The target is a bacterial pyridoxamine 5'-phosphate oxidase N-terminal domain-containing protein: MTAKLKKEIFAYFKQTQPVYLATNDGNEPRVRPVTLIWFEEKFWIATGSSDAKVKQLFSNDNIEFCLPIKDDKNMGYIRGAGIAEIMEDLVTRTKIADNIEFIKHFWQDPSDPDFVLLHIDLQEIEYLPIGQMLATRMKI

The starting binder is a nanobody: QVQLQESGGGLVQAGGSLRLSCVASGRLADDSKSVWFRQAPGKERKFVAAISSGSTKYAESVKGRFTISRDNAKNTVHLQMNSLKPEDTAVYYCHSGIPPPLQEYWGKGTQVTVSS

Backbone model:
């Protein structure tokens, strides 16, 4: 991926934003909206331990997220495929919880076992620029 | 849109009891988490108690004195506050929902004042 293209793509990521996350439930695809966290040049997701996606990720840690992008007339997207890793490191969990406002509304203690922090090890991006007909797929 | 309304606050002597209620205007999802927070004058908002799917958690300062409960039939979360202390004086806020980008809601708060 060229430095120019990477800069263009990553300009779409905010500290927090909604994306659609796909996971695997055996052979069945599952998808739901999540907050994708972009922080310290890494992607994270915070979720509850009883959430169905957590059980699915124990069985199969492959994921893809889709970030729709648009202007007034047209759409594009950024699809990120990779591996979701559960972060048990308290230093990392504390840093994320202290910097991402919504987390402490739901998990007040970073060591709370109900607080599941996922790191997304991004392996591939597919990018359809707004208003274009051809997507570019890139390994990372 | 769900709206949350707290009630049951007021003035009480130390050692007394109050029961707070938080009524939702719409049906709460079974997987939603409900939390009571409180904010004393000049201080930041602090966690008091939480309930999710029958599991409860409490701030250390209120354990054994406060009990959170949920009545799904009435769309209501309660906070039973016993053995109240002047340090419990605060505005109490109800929070409910599921993590963003899905819905989370806050009530407007109810004042609890504990006189010595």
């Amino acid at each position: 991926m060229t430095a120019k293209l990477k800069k263009e793509i990553f300009a779409y990521f905010k500290q927090t934003q909604p994306v659609y996350l796909a996971t695997n439930d055996g052979n069945e695809p599952r998808v739901r909206p999540v907050t994708l966290i972009w922080f310290e040049e890494k992607f994270w997701i915070a979720t509850g331990s009883s959430d169905a996606k957590v059980k699915q990720l124990f069985s199969n840690d492959n994921i893809e997220f889709c970030l729709p992008i648009k202007d007034d007339k047209n759409m594009g997207y950024i699809r990120g495929a990779g591996i979701a890793e559960i972060m048990e490191d308290l230093v990392t969990r504390t840093k994320i919880a202290d910097n991402i406002e919504f987390i402490k509304h739901f998990w007040q203690d970073p060591s709370d076992p109900d607080f599941v922090l996922l790191h997304i090890d991004l392996q591939e991006i597919e990018y359809l620029p707004i208003g274009q007909m051809l997507a570019t797929r890139m390994k990372i | 849109q769900v709206q949350l309304q707290e009630s049951g606050g007021g003035l009480v002597q130390a050692g007394g009891s109050l029961r707070l209620s938080c009524v939702a205007s719409g049906r709460l999802a079974d997987d939603s988490k409900s939390v009571w927070f409180r904010q004393a004058p000049g201080k930041e908002r602090k966690f008091v108690a939480a309930i999710s799917s029958g599991s409860t958690k409490y701030a250390e300062s209120v354990k054994g004195r406060f009990t959170i409960s949920r009545d799904n039939a009435k769309n209501t979360v309660h906070l039973q506050m016993n053995s109240l202390k002047p340090e419990d004086t605060a505005v109490y806020y109800c929070h409910s929902g599921i993590p963003p980008p899905l819905q989370e809601y806050w009530g407007k708060g109810t004042q609890v004042t504990v006189s010595s």

The site spans target strands around Thr35 and Thr47, a helix bearing Phe102, His105 and Phe106, and adjacent loops. The binder's CDR3 meets strand and helix, while its framework residues Phe37 and Trp106 rest against target His105. Numbering is sequential along each chain, following no antibody scheme. None of these binders was made or assayed; all structures and outcomes are computed.

The first round puts leucine in place of binder Pro99, a CDR3 residue lying against target Phe106 and Trp107. The mutation is predicted to weaken binding. Leucine keeps those contacts and adds target Phe102, but binder Pro100 loses its backbone hydrogen bond to target Thr35, suggesting that Pro99 shapes the loop.

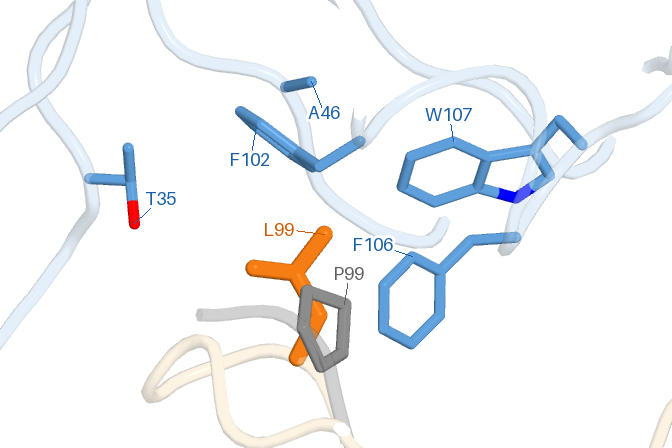
Leucine (orange) in place of binder Pro99 (gray), with target residues including Thr35, Phe102, Phe106 and Trp107 in blue. Each close-up shows one of several predicted models, with close polar atoms joined by dashes; a bond that most other predictions lack is treated as absent in the text.

Next comes serine in place of CDR3 Gly97, which grazes target Phe106. This variant is predicted to bind much more weakly and cannot be placed reliably on the target. The loop may need glycine's small size or backbone freedom.

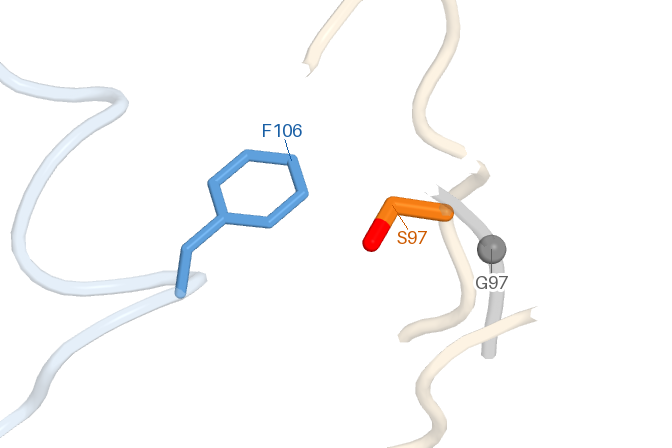
Serine in place of binder Gly97, with target Phe106.

The third round pairs proline in place of CDR1 Ala29, which has no persistent target contact, with glutamate in place of CDR3 Pro100, which touches target Phe102 and Phe106 and bonds through its backbone to Thr35. Together they are predicted to strengthen binding, and both enter the current lead. Glu100 lies against target Val34 and Thr47, hydrogen-bonds to Thr47 and forms a salt bridge with Lys53, despite the nearby negative charge of Asp51. Binder Pro99 and Leu102 now make backbone hydrogen bonds to target Thr35, although binder Pro101 loses some packing. The new polar contacts probably explain the gain, but neither mutation is tested alone.

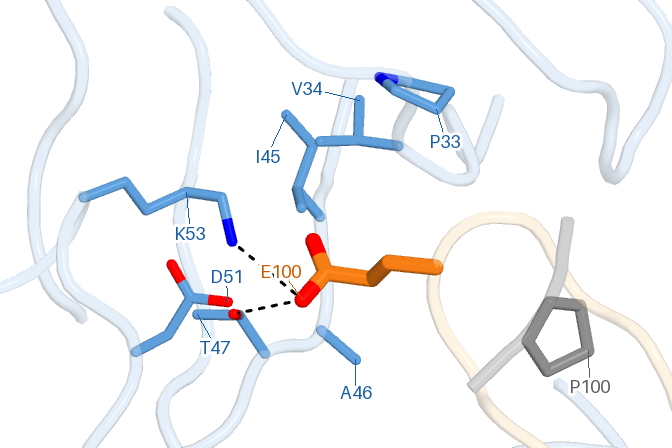
Glutamate in place of binder Pro100, with target Val34, Thr47, Asp51 and Lys53.

Threonine in place of CDR1 Val35 alters a residue at the fringe of target His105 and Gln108. It is expected to help and is carried forward. Threonine only brushes target His105, so the contacts do not explain the gain.

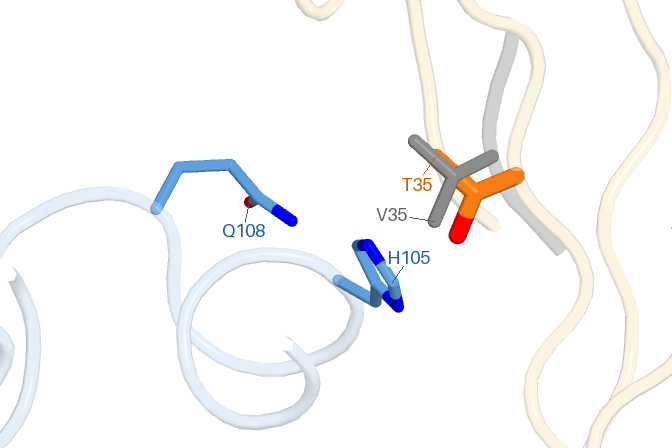
Threonine in place of binder Val35, with target His105 and Gln108.

The fifth round tries valine in place of binder Pro99, which now bonds to target Thr35 while resting on Phe106 and Trp107. The change is predicted to destabilize the complex. Valine retains the aromatic contacts, but binder positions 99 and 102 lose their backbone bonds to target Thr35, perhaps because proline's ring no longer restrains the loop.

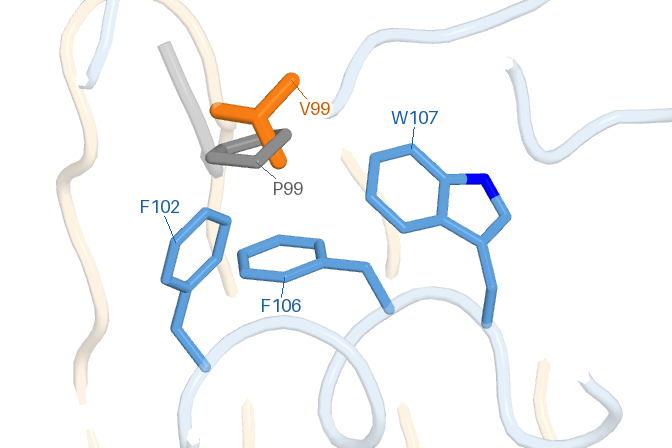
Valine in place of binder Pro99, with target Phe102, Phe106 and Trp107.

Arginine in place of binder Pro99 starts from the same contacts with target Thr35, Phe106 and Trp107. It is expected to hurt. Arginine keeps the aromatic packing and forms a salt bridge with target Asp51, yet the same backbone bonds disappear. The added charge pair apparently cannot repay their loss.

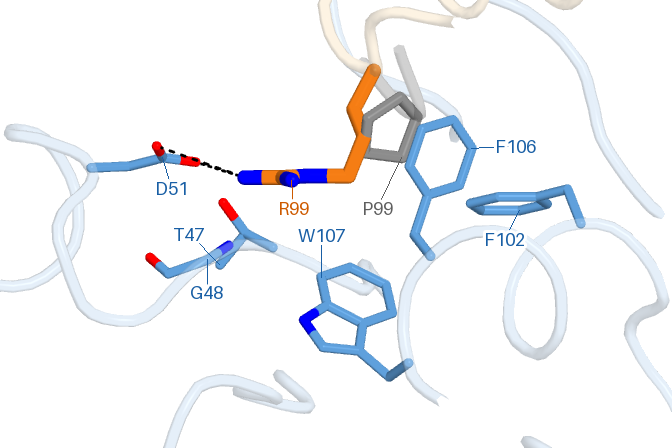
Arginine in place of binder Pro99, with target Asp51, Phe106 and Trp107.

The seventh round puts glutamate in place of CDR3 Gln103, which scarcely reaches target Phe106. The variant is predicted to bind more tightly and becomes the current lead. Glu103 has no lasting contact with the target, so no direct interaction accounts for the result.

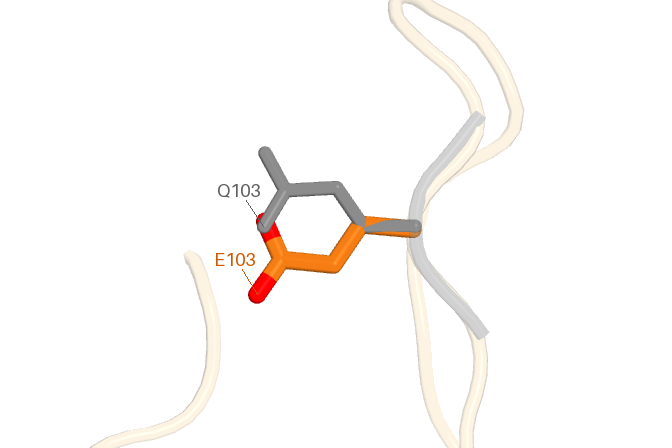
Glutamate in place of binder Gln103, with no target residue near enough to draw.

Isoleucine in place of binder Glu100 changes the side chain that engages target Val34, Thr47 and Lys53. This is predicted to weaken binding greatly. Only the contact with target Val34 survives. A hydrocarbon side chain offers neither a hydrogen bond nor a salt bridge, and this partly polar patch seems to call for them.

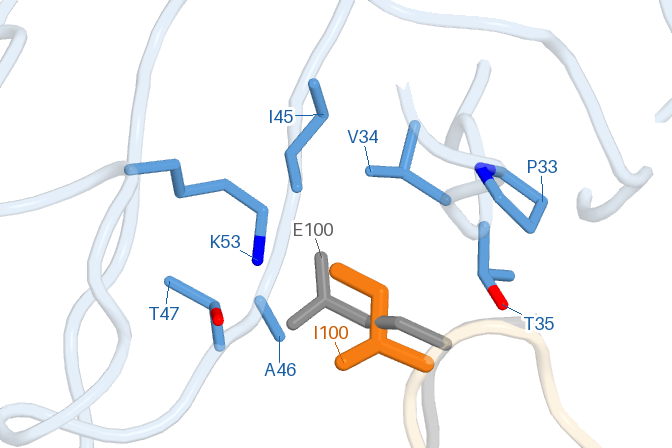
Isoleucine in place of binder Glu100, with target Val34, Thr47 and Lys53.

The ninth round combines aspartate in place of Gly97 with phenylalanine in place of Leu102, both in CDR3. The glycine skims target Phe106; the leucine sits against target Phe102 and Phe106 and bonds through its backbone to Thr35. The pair is expected to hurt severely, and no reliable binding geometry emerges. Losing glycine could suffice, given the serine result, but the bulkier phenylalanine may contribute.

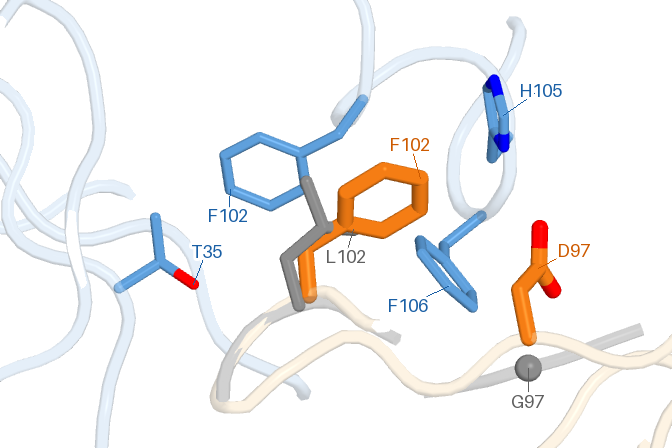
Phenylalanine in place of binder Leu102 and aspartate in place of Gly97, with target Thr35, Phe102, His105 and Phe106.

Leucine in place of binder Pro99 returns in the current lead, where the proline touches target Phe102, Phe106 and Trp107 and bonds to Thr35. The design is predicted to bind more weakly. Leucine preserves the aromatic contacts, and binder Lys33 and Glu104 gain packing on the target helix, but the backbone bonds to target Thr35 are lost. Loop geometry appears to outweigh extra packing.

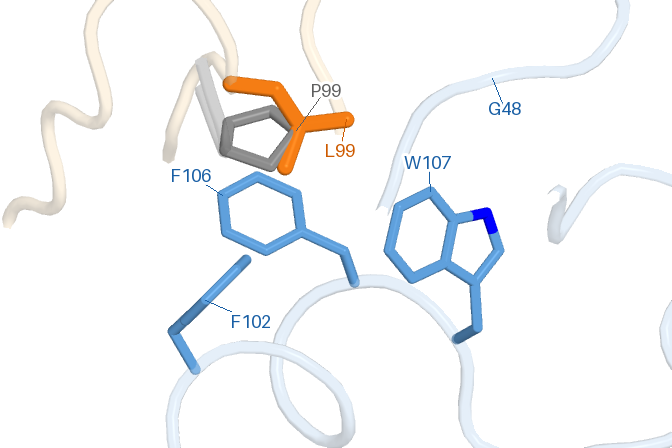
Leucine in place of binder Pro99, with target Gly48, Phe102, Phe106 and Trp107.

The eleventh round sets glutamine in place of binder Glu100, the partner of target Thr47 and Lys53. The mutation is predicted to destabilize the complex. Glutamine fits against target Val34, Thr35 and Thr47 and hydrogen-bonds to the backbone of Thr35 and Ala46, but the salt bridge goes, as does binder Pro99's bond to target Thr35. Since the penalty is milder than isoleucine's, polarity and negative charge probably both matter.

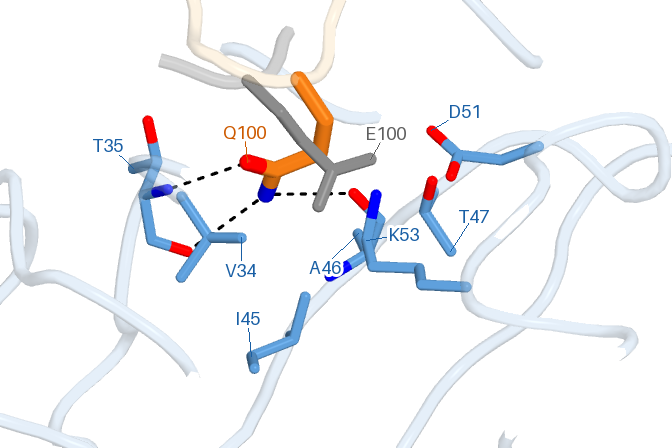
Glutamine in place of binder Glu100, with target Thr35, Ala46, Thr47 and Lys53.

Asparagine in place of CDR1 Lys33, which hydrogen-bonds to the backbone of target Phe106, then accompanies lysine in place of binder Glu100, which pairs with target Lys53. The combination is predicted to weaken binding sharply. Binder Asn33 touches target Phe106 without the hydrogen bond, and binder Lys100 bridges to target Asp51 but sits near the positive Lys53. Repulsion and the lost bonds are plausible causes that cannot be separated here.

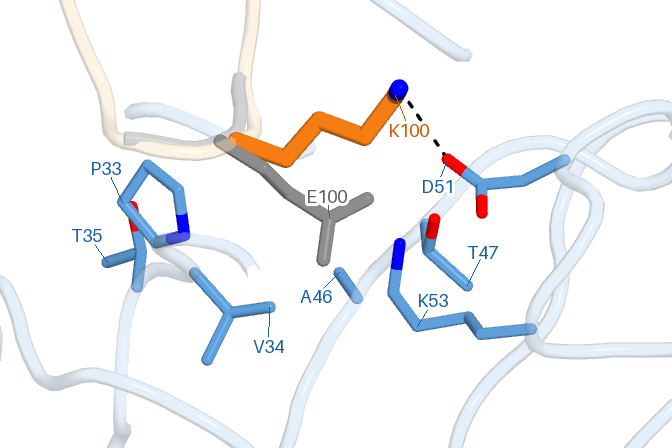
Lysine in place of binder Glu100, with target Thr47, Asp51 and Lys53.

The thirteenth round joins isoleucine in place of CDR2 Ser52, which makes no consistent target contact, with proline in place of binder Glu100, which meets target Val34, Thr47 and Lys53. This variant is predicted to bind far more weakly. Ile52 stays off the interface. Pro100 touches target Thr47 without glutamate's polar bonds, and binder Pro99 and Leu102 lose their bonds to target Thr35. Position 100 is the likelier cause, though it is not isolated.

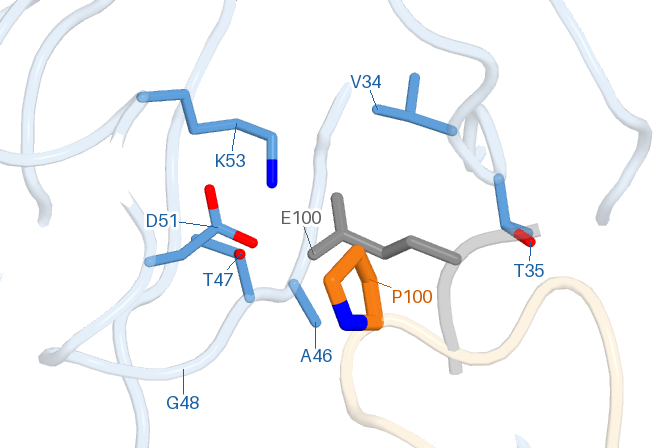
Proline in place of binder Glu100, with target Thr35, Thr47 and Lys53.

Next is proline in place of binder Lys33, the hydrogen-bond donor to the backbone of target Phe106. It is expected to hurt. Proline rests against that phenylalanine but cannot donate a hydrogen bond, which may explain the loss.

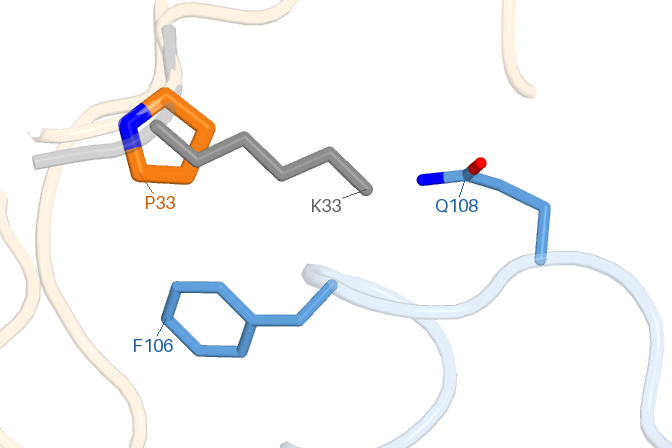
Proline in place of binder Lys33, with target Phe106 and Gln108.

The fifteenth round introduces arginine in place of binder Gly97, in glancing contact with target Phe106. It is predicted to destabilize the complex greatly, leaving no dependable model of the contacts. Because small serine also fares badly, the requirement is probably for glycine itself.

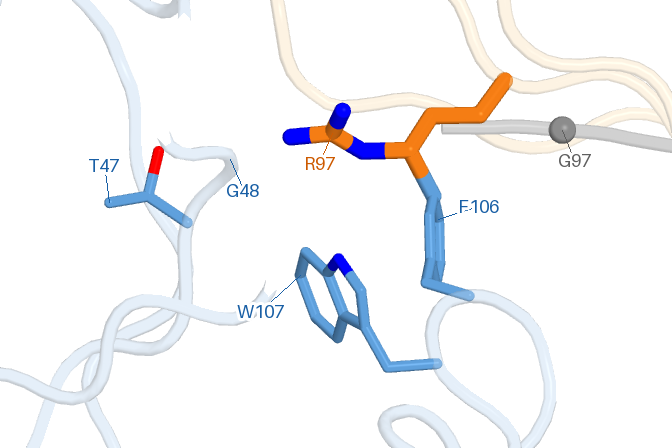
Arginine in place of binder Gly97, with target Thr47, Gly48, Phe106 and Trp107.

The sixteenth round couples isoleucine in place of binder Pro99, which contacts target Thr35, Phe102, Phe106 and Trp107, with serine in place of CDR3 Glu104, which hydrogen-bonds to target His105. Together they are predicted to weaken binding substantially. Isoleucine keeps only target Phe106 and Trp107, the loop's backbone bonds to target Thr35 vanish, and the shorter serine hardly reaches the histidine. Both mutations may contribute.

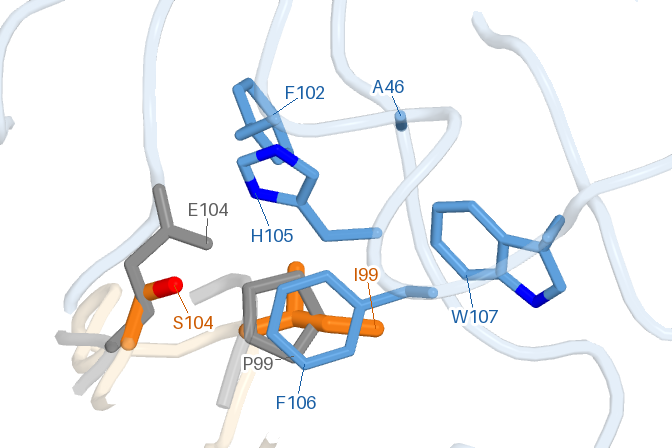
Isoleucine in place of binder Pro99 and serine in place of Glu104, with target Phe102, His105, Phe106 and Trp107.

The best design overall carries Pro29, Thr35, Glu100 and Glu103. Its interface is modelled with confidence, and it is predicted to bind far more tightly than the starting nanobody: QVQLQESGGGLVQAGGSLRLSCVASGRLPDDSKSTWFRQAPGKERKFVAAISSGSTKYAESVKGRFTISRDNAKNTVHLQMNSLKPEDTAVYYCHSGIPEPLEEYWGKGTQVTVSS

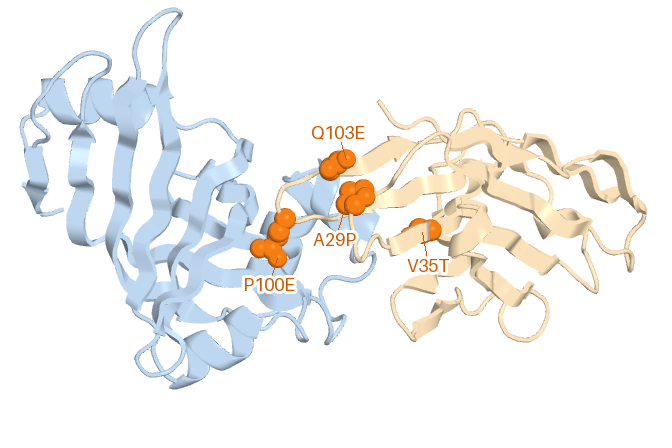
The final complex, with the target pale blue, the binder pale orange and the mutated side chains as orange spheres.

The predictions favor a CDR3 that holds its backbone against target Thr35 while covering the aromatic patch of Phe102, Phe106 and Trp107. In the binder, that means glycine at 97, proline at 99 and glutamate at 100, where it reaches target Thr47 and Lys53. Binder Lys33 is favored as a donor to the target backbone. Binder Leu102 supplies hydrophobic packing and Glu104 a bond to target His105, though neither is varied alone. Untested support comes from binder Phe37, His95 and Trp106 around target His105, binder Phe47 on target Gln108, and binder Lys57 paired with target Asp112. Threonine at binder position 35 and glutamate at 103 are favored for reasons the contacts leave open. The predictions argue against adding a side chain at 97, removing the negative charge at 100, or trading the proline at 99 for more packing or a new salt bridge.